# Antibody Fv variants against an Anaeramoeba flamelloides phosphatidylglycerol/phosphatidylinositol transfer protein

Target sequence: MLKLLIVLLLVSTIYCKSWELCSSSEKDILTVKTVSIVPEPIQKGKNVTITFDGTLSEAIKDPANIHLEVYMSGIKIFTKDMDMCTAQNDVPCPISAGEHKLSQSFEVPAFVPTGEFTGKIVATNYDKKEVICIKFDEKIQG

Starting Fv, numbered sequentially along each chain: VH: EVQLVESGGGLVQPGGSLRLSCAASGFTISDYRISWVRQAPGKGLEWVASIRPDRGITDYADSVKGRFTISADTSKNTAYLQMNSLRAEDTAVYYCARSEVHRHFLDLWGQGTLVTVSS VL: DIQMTQSPSSLSASVGDRVTITCRASQDIYGVLAWYQQKPGKAPKLLIYSASNLQSGVPSRFSGSGSGTDFTLTISSLQPEDFATYYCQQVFDLPYTFGQGTKVEIK

Modelled complex:
């Protein structure tokens, strides 16, 4: 608990954020207040958890998708689609409109090299409306 | 015109220190990644260190980790390599080079500066 | 560390010859590879990025191919200005290692 708080304080005072909303995000169902990525730096062969704190303008309903693309030096090295409604910890669909703190865990493949990656995460609702789209620039350690 | 110019090379004794400079013109270093690559006399190329100035992210070869420090001063559009605890095997021409932030291909190189570590 | 092994270490060729240089990675690098040319006393110059993409300003007689672990640089018709040392570099995994180089000499 205390170590996590210290890390969050150091990140907020030292580094620019490692993510940004996509240009398509003005009409997104999720209006994000904060995004957290744990752990930082990301560890290969282990899970990373991304938490979105924000407001949904509409309910999220099954089937909903999370699409991940990861690039190294402009080359797509990994892509994955996951069911948003079954991949989550304790938030079953439908997820009502309103304020939420939504978490998604990703297993980082062991083959991913140490270094900096770019990527994109796009979540879409049952009707293909965009829930959120973020681009990221993250370092992975082994 | 777009260029990188290294300076600060010279003769230094083992255990000594030296600071190399890499001055950029025609582009802003905070939009790119700057790397140092060295070449010992008659030998091949060895990547030494890289910095992404916009985020302060640095990486080092194991052979220099703990002895060398890469840094950038964006107000001077210049990257630096602080070399401490120098050894004879650090004798090389040191090149600075640029890559796009998300691609590590070195598309612009300086002409290099010679560092000689000898008694 | 990923080892990059070039073959041959040197070669002799005549103007007009087709020259092929190979580079083998010790593991899959997903095509995240560059080729550089270095003339004596000069800095290296980027020729090919992402295994097969020709850098702007590089003559079309240069080409790159390969994926996985095996990569090739080809000069379709060697010119006098092409006598140099050629290096491959992987930039997939830290540390970003170079091959040992291939010296192309006039016959």
């Amino acid at each position: 608990m205390l170590k996590l708080l210290i890390v969050l304080l150091l990140v907020s005072t030292i580094y620019c954020k490692s993510w940004e909303l996509c240009s398509s995000s003005e009409k997104d169902i999720l209006t994000v207040k904060t995004v957290s990525i744990v752990p930082e730096p990301i560890q290969k062969g282990k899970n990373v958890t991304i938490t979105f704190d924000g407001t949904l303008s509409e309910a999220i309903k099954d089937p909903a998708n999370i699409h991940l693309e990861v690039y190294m030096s402009g080359i797509k090295i990994f892509t994955k689609d996951m069911d948003m409604c079954t991949a989550q910890n304790d938030v079953p669909c439908p997820i009502s409109a309103g304020e939420h703190k939504l978490s998604q865990s990703f297993e980082v493949p062991a083959f991913v090299p140490t270094g900096e990656f770019t990527g994109k995460i796009v979540a879409t609702n049952y009707d293909k409306k965009e829930v959120i789209c973020i681009k990221f620039d993250e370092k992975i350690q082994g | 015109e777009v260029q990188l110019v290294e300076s600060g090379g010279g003769l230094v004794q083992p255990g000594g220190s030296l600071r190399l400079s890499c001055a950029a013109s025609g582009f802003t270093i905070s939009d790119y990644r700057i790397s140092w690559v060295r070449q010992a006399p008659g030998k091949g190329l060895e990547w030494v260190a890289s910095i992404r100035p916009d985020r302060g992210i640095t990486d080092y070869a194991d052979s220099v980790k703990g002895r060398f420090t890469i840094s950038a001063d964006t107000s001077k559009n210049t990257a630096y390599l602080q070399m401490n605890s120098l050894r004879a095997e650090d004798t090389a021409v040191y090149y600075c080079a640029r890559s796009e932030v998300h691609r590590h291909f070195l598309d612009l190189w300086g002409q290099g500066t010679l560092v000689t570590v000898s008694s | 560390d990923i080892q990059m092994t070039q073959s041959p270490s040197s070669l002799s060729a005549s103007v007009g010859d087709r020259v092929t240089i190979t580079c083998r990675a010790s593991q899959d690098i997903y095509g995240v590879l560059a080729w550089y040319q270095q003339k004596p006393g000069k800095a290296p110059k980027l020729l090919i990025y992402s295994a097969s993409n020709l850098q702007s300003g590089v003559p079309s007689r240069f080409s790159g191919s390969g994926s996985g672990t095996d990569f090739t640089l080809t000069i379709s018709s060697l010119q006098p200005e092409d006598f140099a040392t050629y290096y491959c570099q992987q930039v997939f995994d830290l540390p970003y290692t170079f091959g040992q180089g291939t010296k192309v000499e006039i016959k």

All structures and binding outcomes described here were computed, not measured.

## CDR-H2 and CDR-L1

The first variant combined VH R52V and T58I in CDR-H2. The starting design had no reliable pose, so neither original residue had assignable contacts. Computed binding went down. The pose remained uncertain, leaving no structural explanation, and both substitutions were discarded.

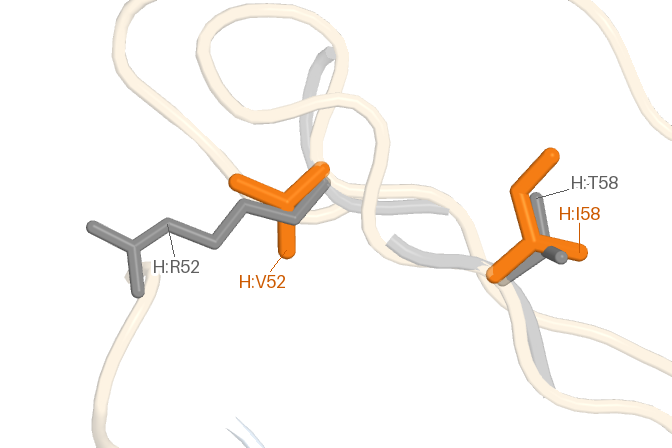
VH R52V and T58I, with the old binder laid onto the new pose and no target residue close enough to draw; close-ups show old side chains in gray, new ones in orange and target residues in blue. In every panel, a dashed line is a polar contact in that particular model; the text follows the consensus of the predictions, so the two can differ.

VL G31A added a methyl group in CDR-L1, where the glycine's contacts were likewise unknown. Computed binding went up, and this variant became the working design. The alanine grazed target I75. Slight nonpolar contact or a stiffer loop may have helped settle the pose.

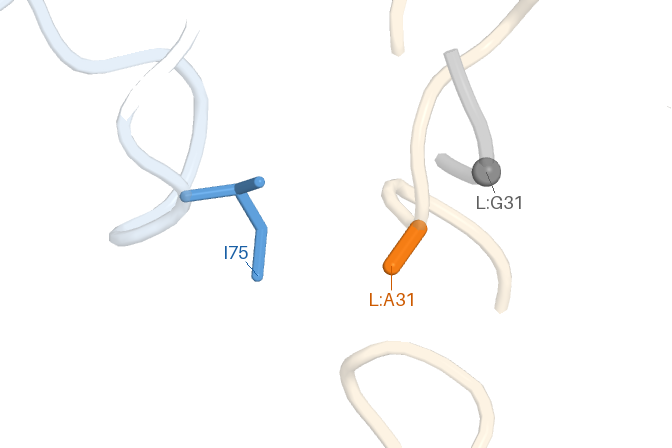
VL G31A with target I75.

## The heavy-chain loops

VH E100D shortened a CDR-H3 residue that had no consistent target contact. Computed binding was essentially unchanged, and the substitution was not kept. The aspartate also made no lasting contact, which probably explained the tolerance, although VH R103 now lay against target G74.

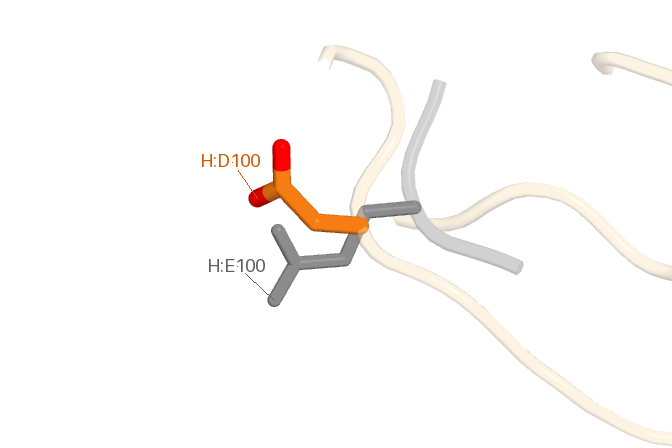
VH E100D, with no target residue close enough to draw.

VH H102Y replaced a histidine that rested against target T118 and D137. Computed binding fell, so the histidine stayed. The variant could not be placed reliably; the larger ring may have fitted this polar spot poorly.

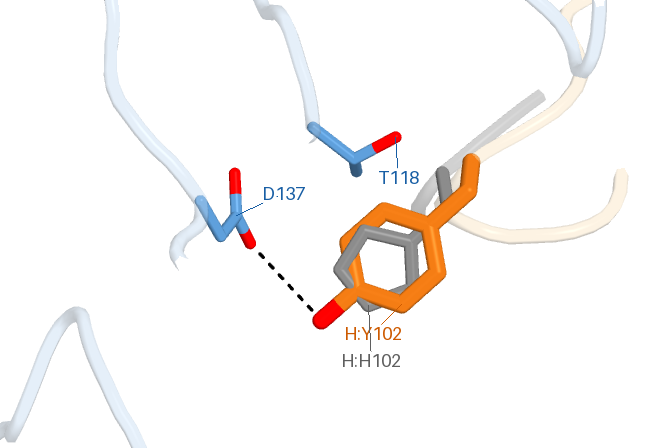
VH H102Y with target T118 and D137.

VH R55K and F105Y were tested together. The arginine had lain against target S18 and held target D137 by a salt bridge and a hydrogen bond to its backbone, while the phenylalanine had contacted target S73. Computed binding dropped sharply, and the pair was rejected. No dependable pose remained. Lysine keeps the charge but lacks arginine's broad array of hydrogen-bond donors, a plausible cause, though the tyrosine could also have contributed.

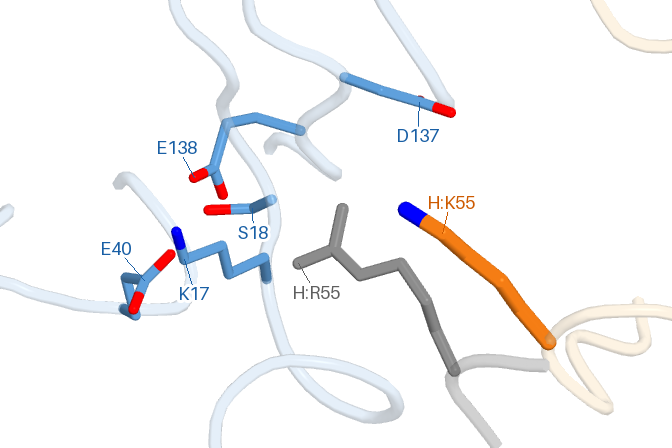
VH R55K with target S18, E40, D137 and E138.

In CDR-H1, VH I29V and S30Y altered two residues without persistent target contacts. Computed binding rose, and both entered the working design. The valine still made no regular contact, but the tyrosine hydrogen-bonded to the backbone of target I14. VH D54 also gained a backbone-to-backbone hydrogen bond with target C16, and VH H102 a hydrogen bond to target D137. The tyrosine's longer reach was a likely contributor, but it was not tested alone.

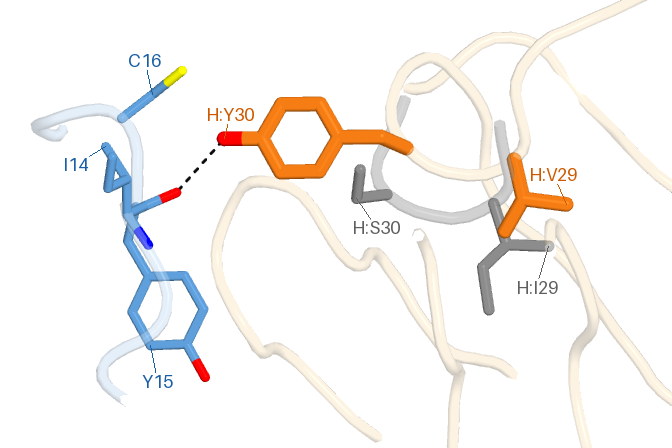
VH S30Y and I29V with target I14, Y15 and C16.

VH D54S changed the residue whose backbone had just paired with target C16. Computed binding went up, and the serine was carried forward. The bond to target C16 persisted, and the VH H104 backbone gained one to target S73. Because the local contact required no carboxylate, the benefit may have come from removing negative charge near an acidic target surface.

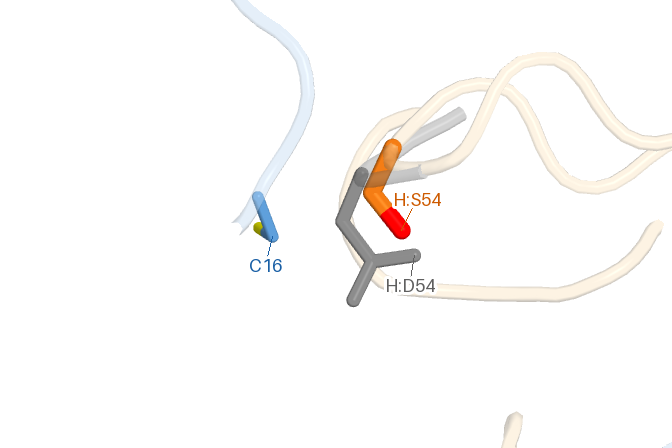
VH D54S with target C16.

VH Y30I and R55D came next. The tyrosine had bonded to the target I14 backbone, and the arginine had contacted target C16 and S18 while holding target D137. The result was a large fall in computed binding, and neither was retained. The pose became unreliable. Isoleucine has no side-chain hydroxyl to donate, and aspartate would be expected to repel target D137, so either could have been responsible.

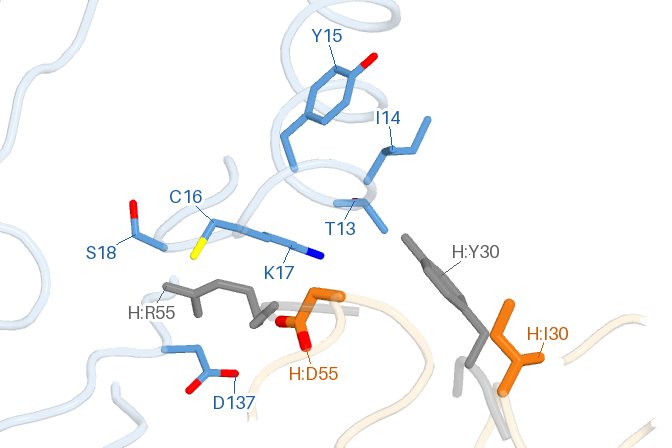
VH R55D and Y30I with target I14, C16, S18 and D137.

## CDR-L3 and CDR-H2

VL F92V and L94V shrank two CDR-L3 side chains. The phenylalanine had covered target M72, I77 and P113; the leucine had lain along target T114 and G115, sharing a backbone hydrogen bond with the former. Computed binding went down steeply, and the variant was dropped. VL V92 no longer reached target I77, VL V94 only brushed target T114, and VH H104 lost its backbone bond to target S73. The valines were probably too short to cover this surface.

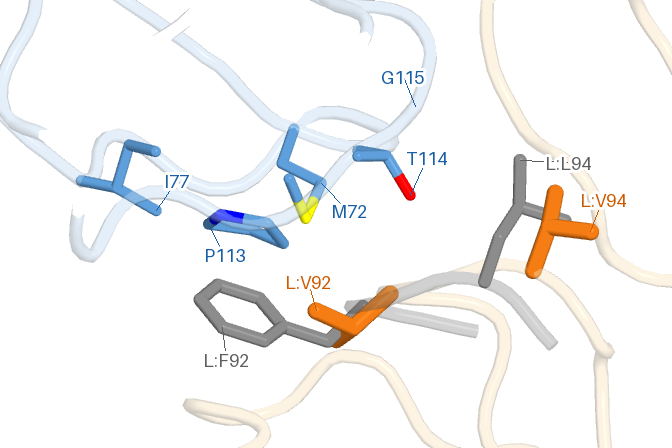
VL F92V and L94V with target M72, I77, P113, T114 and G115.

VH P53F and F105N replaced a proline that skimmed target Y15 and a phenylalanine resting on target S73. With this pair, computed binding increased, giving a new working design. VH F53 packed against target I14, whereas VH N105 only grazed target S73. VH R55 gained a salt bridge with target E40. Around target S73, VH R103 traded packing for a hydrogen bond to the target backbone, and VH H104 traded a hydrogen bond for packing. Either the new hydrophobic contact or the rearranged CDR-H3 could have accounted for the gain.

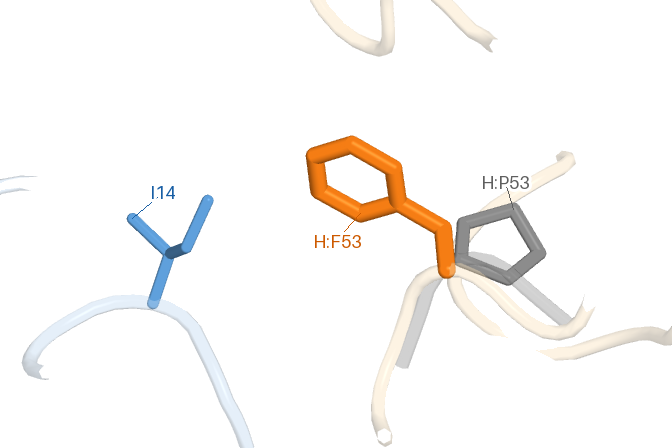
VH P53F with target I14.

VH R52F replaced an arginine that formed salt bridges with target E116 and D137. Computed binding fell heavily, so the arginine was kept. No reliable pose was found, probably because a nonpolar ring could not compensate two carboxylates. The earlier loss with the variant containing VH R52V was consistent with this reading.

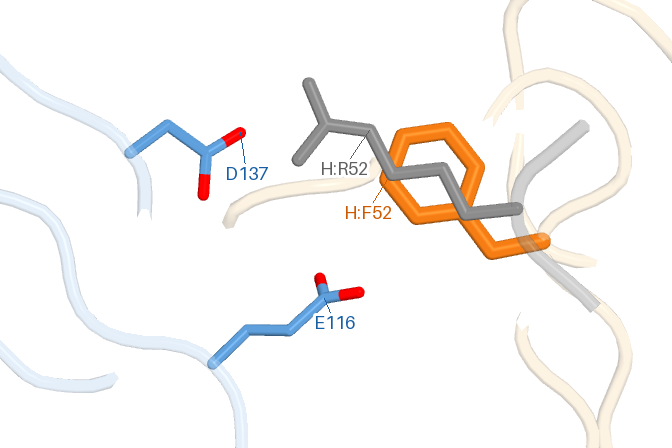
VH R52F with target E116 and D137.

VH R55S was paired with I57L. The arginine now formed salt bridges with target E40, D137 and E138 alongside its other contacts, and the isoleucine lay against target E116 and K139. A large decline in computed binding followed, and both were discarded. The leucine preserved the isoleucine's contacts, but the serine merely brushed target C16. Hydrogen bonds from VH Y30, S54 and H102 disappeared, while the VH T58 and VL V91 backbones bonded to target K139 and S73, respectively. Loss of the arginine network was the likelier cause.

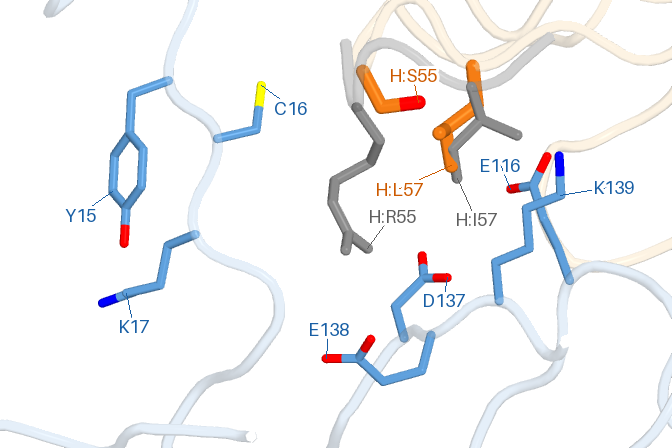
VH R55S and I57L with target C16, E116, D137, E138 and K139.

## The hydrophobic patch and neighboring loops

VL A31G and F92V trimmed the alanine packed against target I75 and the phenylalanine spanning target M72, I77 and P113. Computed binding decreased, leaving the working design unchanged. The glycine scarcely reached target I75, and the valine again missed target I77. VH H102 gained a backbone hydrogen bond with target G74, but VH R55 lost its bridge to target E40. Thinner coverage of the hydrophobic patch plausibly explained the decline.

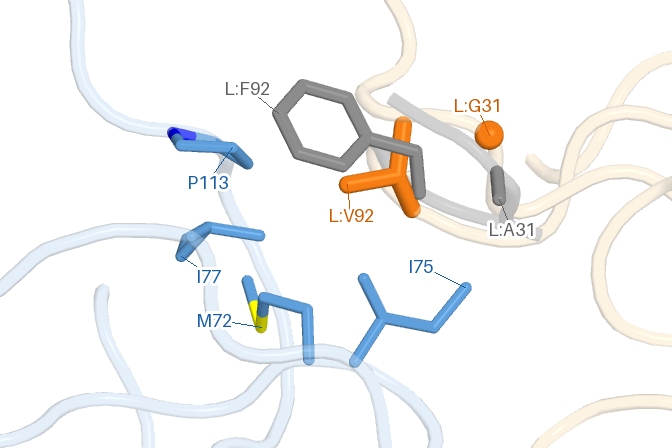
VL F92V and A31G with target M72, I75, I77 and P113.

VH F53Y and VL A31D introduced polar groups at residues contacting target I14 and I75, respectively. Computed binding went down, and neither was adopted. The tyrosine only skimmed target I14 and Y15, while the aspartate remained against target I75. VH H102 again bonded to target G74, but the VH R55 bridge to target E40 and VL L94 packing on target G115 were lost. Either polar group may have been costly to shield from water beside an isoleucine.

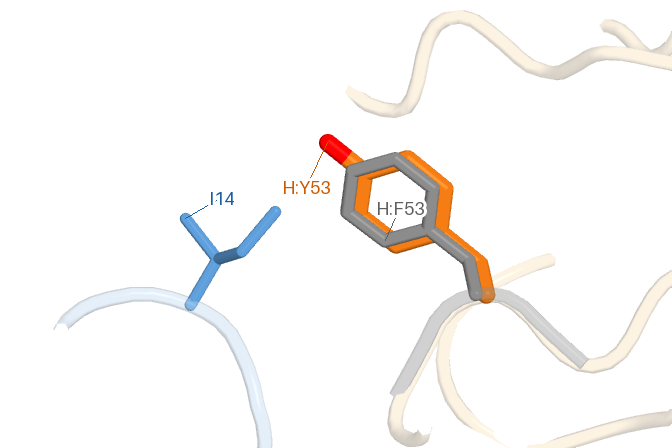
VH F53Y with target I14.

VH H104E replaced a histidine that packed against target S73, bonded to it through its own backbone, and hydrogen-bonded to the target E116 backbone. This lowered computed binding and was not kept. The glutamate made only glancing contact with both residues. Also lost were the VH R103 bond to target S73, the VH R55 bridge to target E40, and VL F92 packing on target I77. Glutamate probably could not replace the histidine as a donor and may have been repelled by target E116.

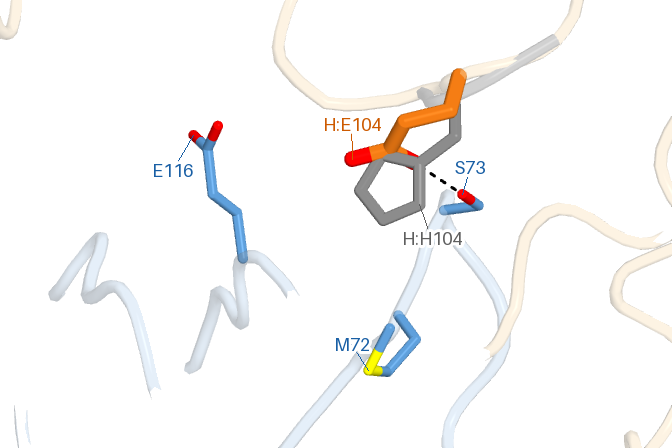
VH H104E with target M72, S73 and E116.

VL V32I enlarged a valine that sat against target I75. Computed binding declined, and the valine was retained. The isoleucine reached target M72 as well as I75, but VH R103 and H104 lost their hydrogen bonds to target S73, and packing on that serine passed from the histidine to the arginine. The extra bulk may have shifted the target loop relative to CDR-H3.

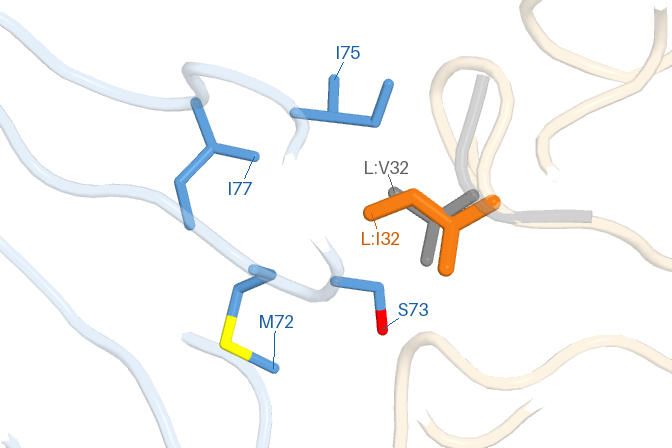
VL V32I with target M72, S73, I75 and I77.

VL Y30R and L94Y replaced a tyrosine lying on target I77 and the leucine along target T114 and G115. Computed binding went down, and the pair was set aside. The arginine kept contact with target I77 and added a hydrogen bond to its backbone; the new tyrosine preserved the contacts with target T114 but not G115. VL A31 lost its packing on target I75, and VH R55 its bridge to target E40. The added bond apparently did not offset these losses, which could not be assigned to either substitution.

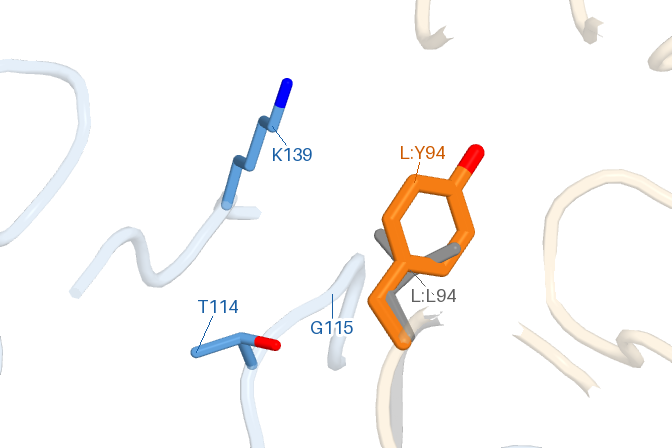
VL L94Y with target T114, G115 and K139.

## The whole interface

The best design carried VH I29V, S30Y, P53F, D54S and F105N together with VL G31A. Its computed binding was far above that of the starting design, and its interface was predicted with confidence.

Final Fv: VH: EVQLVESGGGLVQPGGSLRLSCAASGFTVYDYRISWVRQAPGKGLEWVASIRFSRGITDYADSVKGRFTISADTSKNTAYLQMNSLRAEDTAVYYCARSEVHRHNLDLWGQGTLVTVSS VL: DIQMTQSPSSLSASVGDRVTITCRASQDIYAVLAWYQQKPGKAPKLLIYSASNLQSGVPSRFSGSGSGTDFTLTISSLQPEDFATYYCQQVFDLPYTFGQGTKVEIK

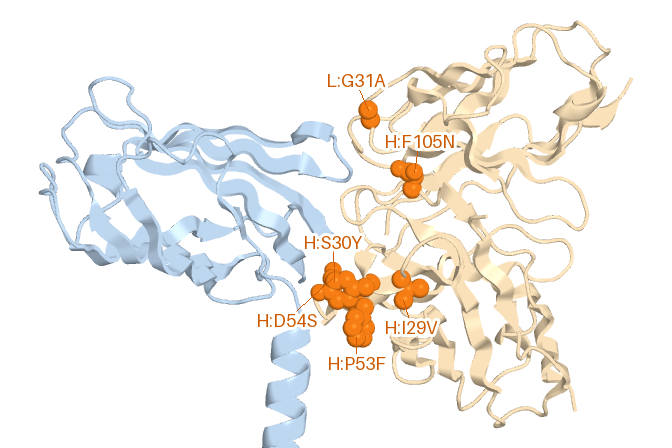
The final complex, with the target in pale blue, the binder in pale orange and side chains differing from the start as orange spheres.

The predictions favored arginines facing the target's acidic surface: VH R52 at target E116 and D137, and VH R55 at target E40, D137 and E138. VH R33 also paired with target E116, and VH D59 with target K139, though neither was varied. Histidines suited VH 102 and 104, near target D137 and S73. At target I14 to C16, the favored combination was a hydrogen-bonding tyrosine at VH 30, a hydrophobic ring at VH 53 and a neutral serine at VH 54.

On the target's hydrophobic patch, the predictions favored closely sized nonpolar residues: VL A31 and V32 against target I75, VL F92 across target M72, I77 and P113, and VL L94 along target T114 and G115. They disfavored variants that replaced VH R52 or R55, put acidic side chains at VH 54 or 104, enlarged VH H102 or VL V32, shrank the CDR-L3 hydrophobes, or made the contacts with target I14 and I75 more polar.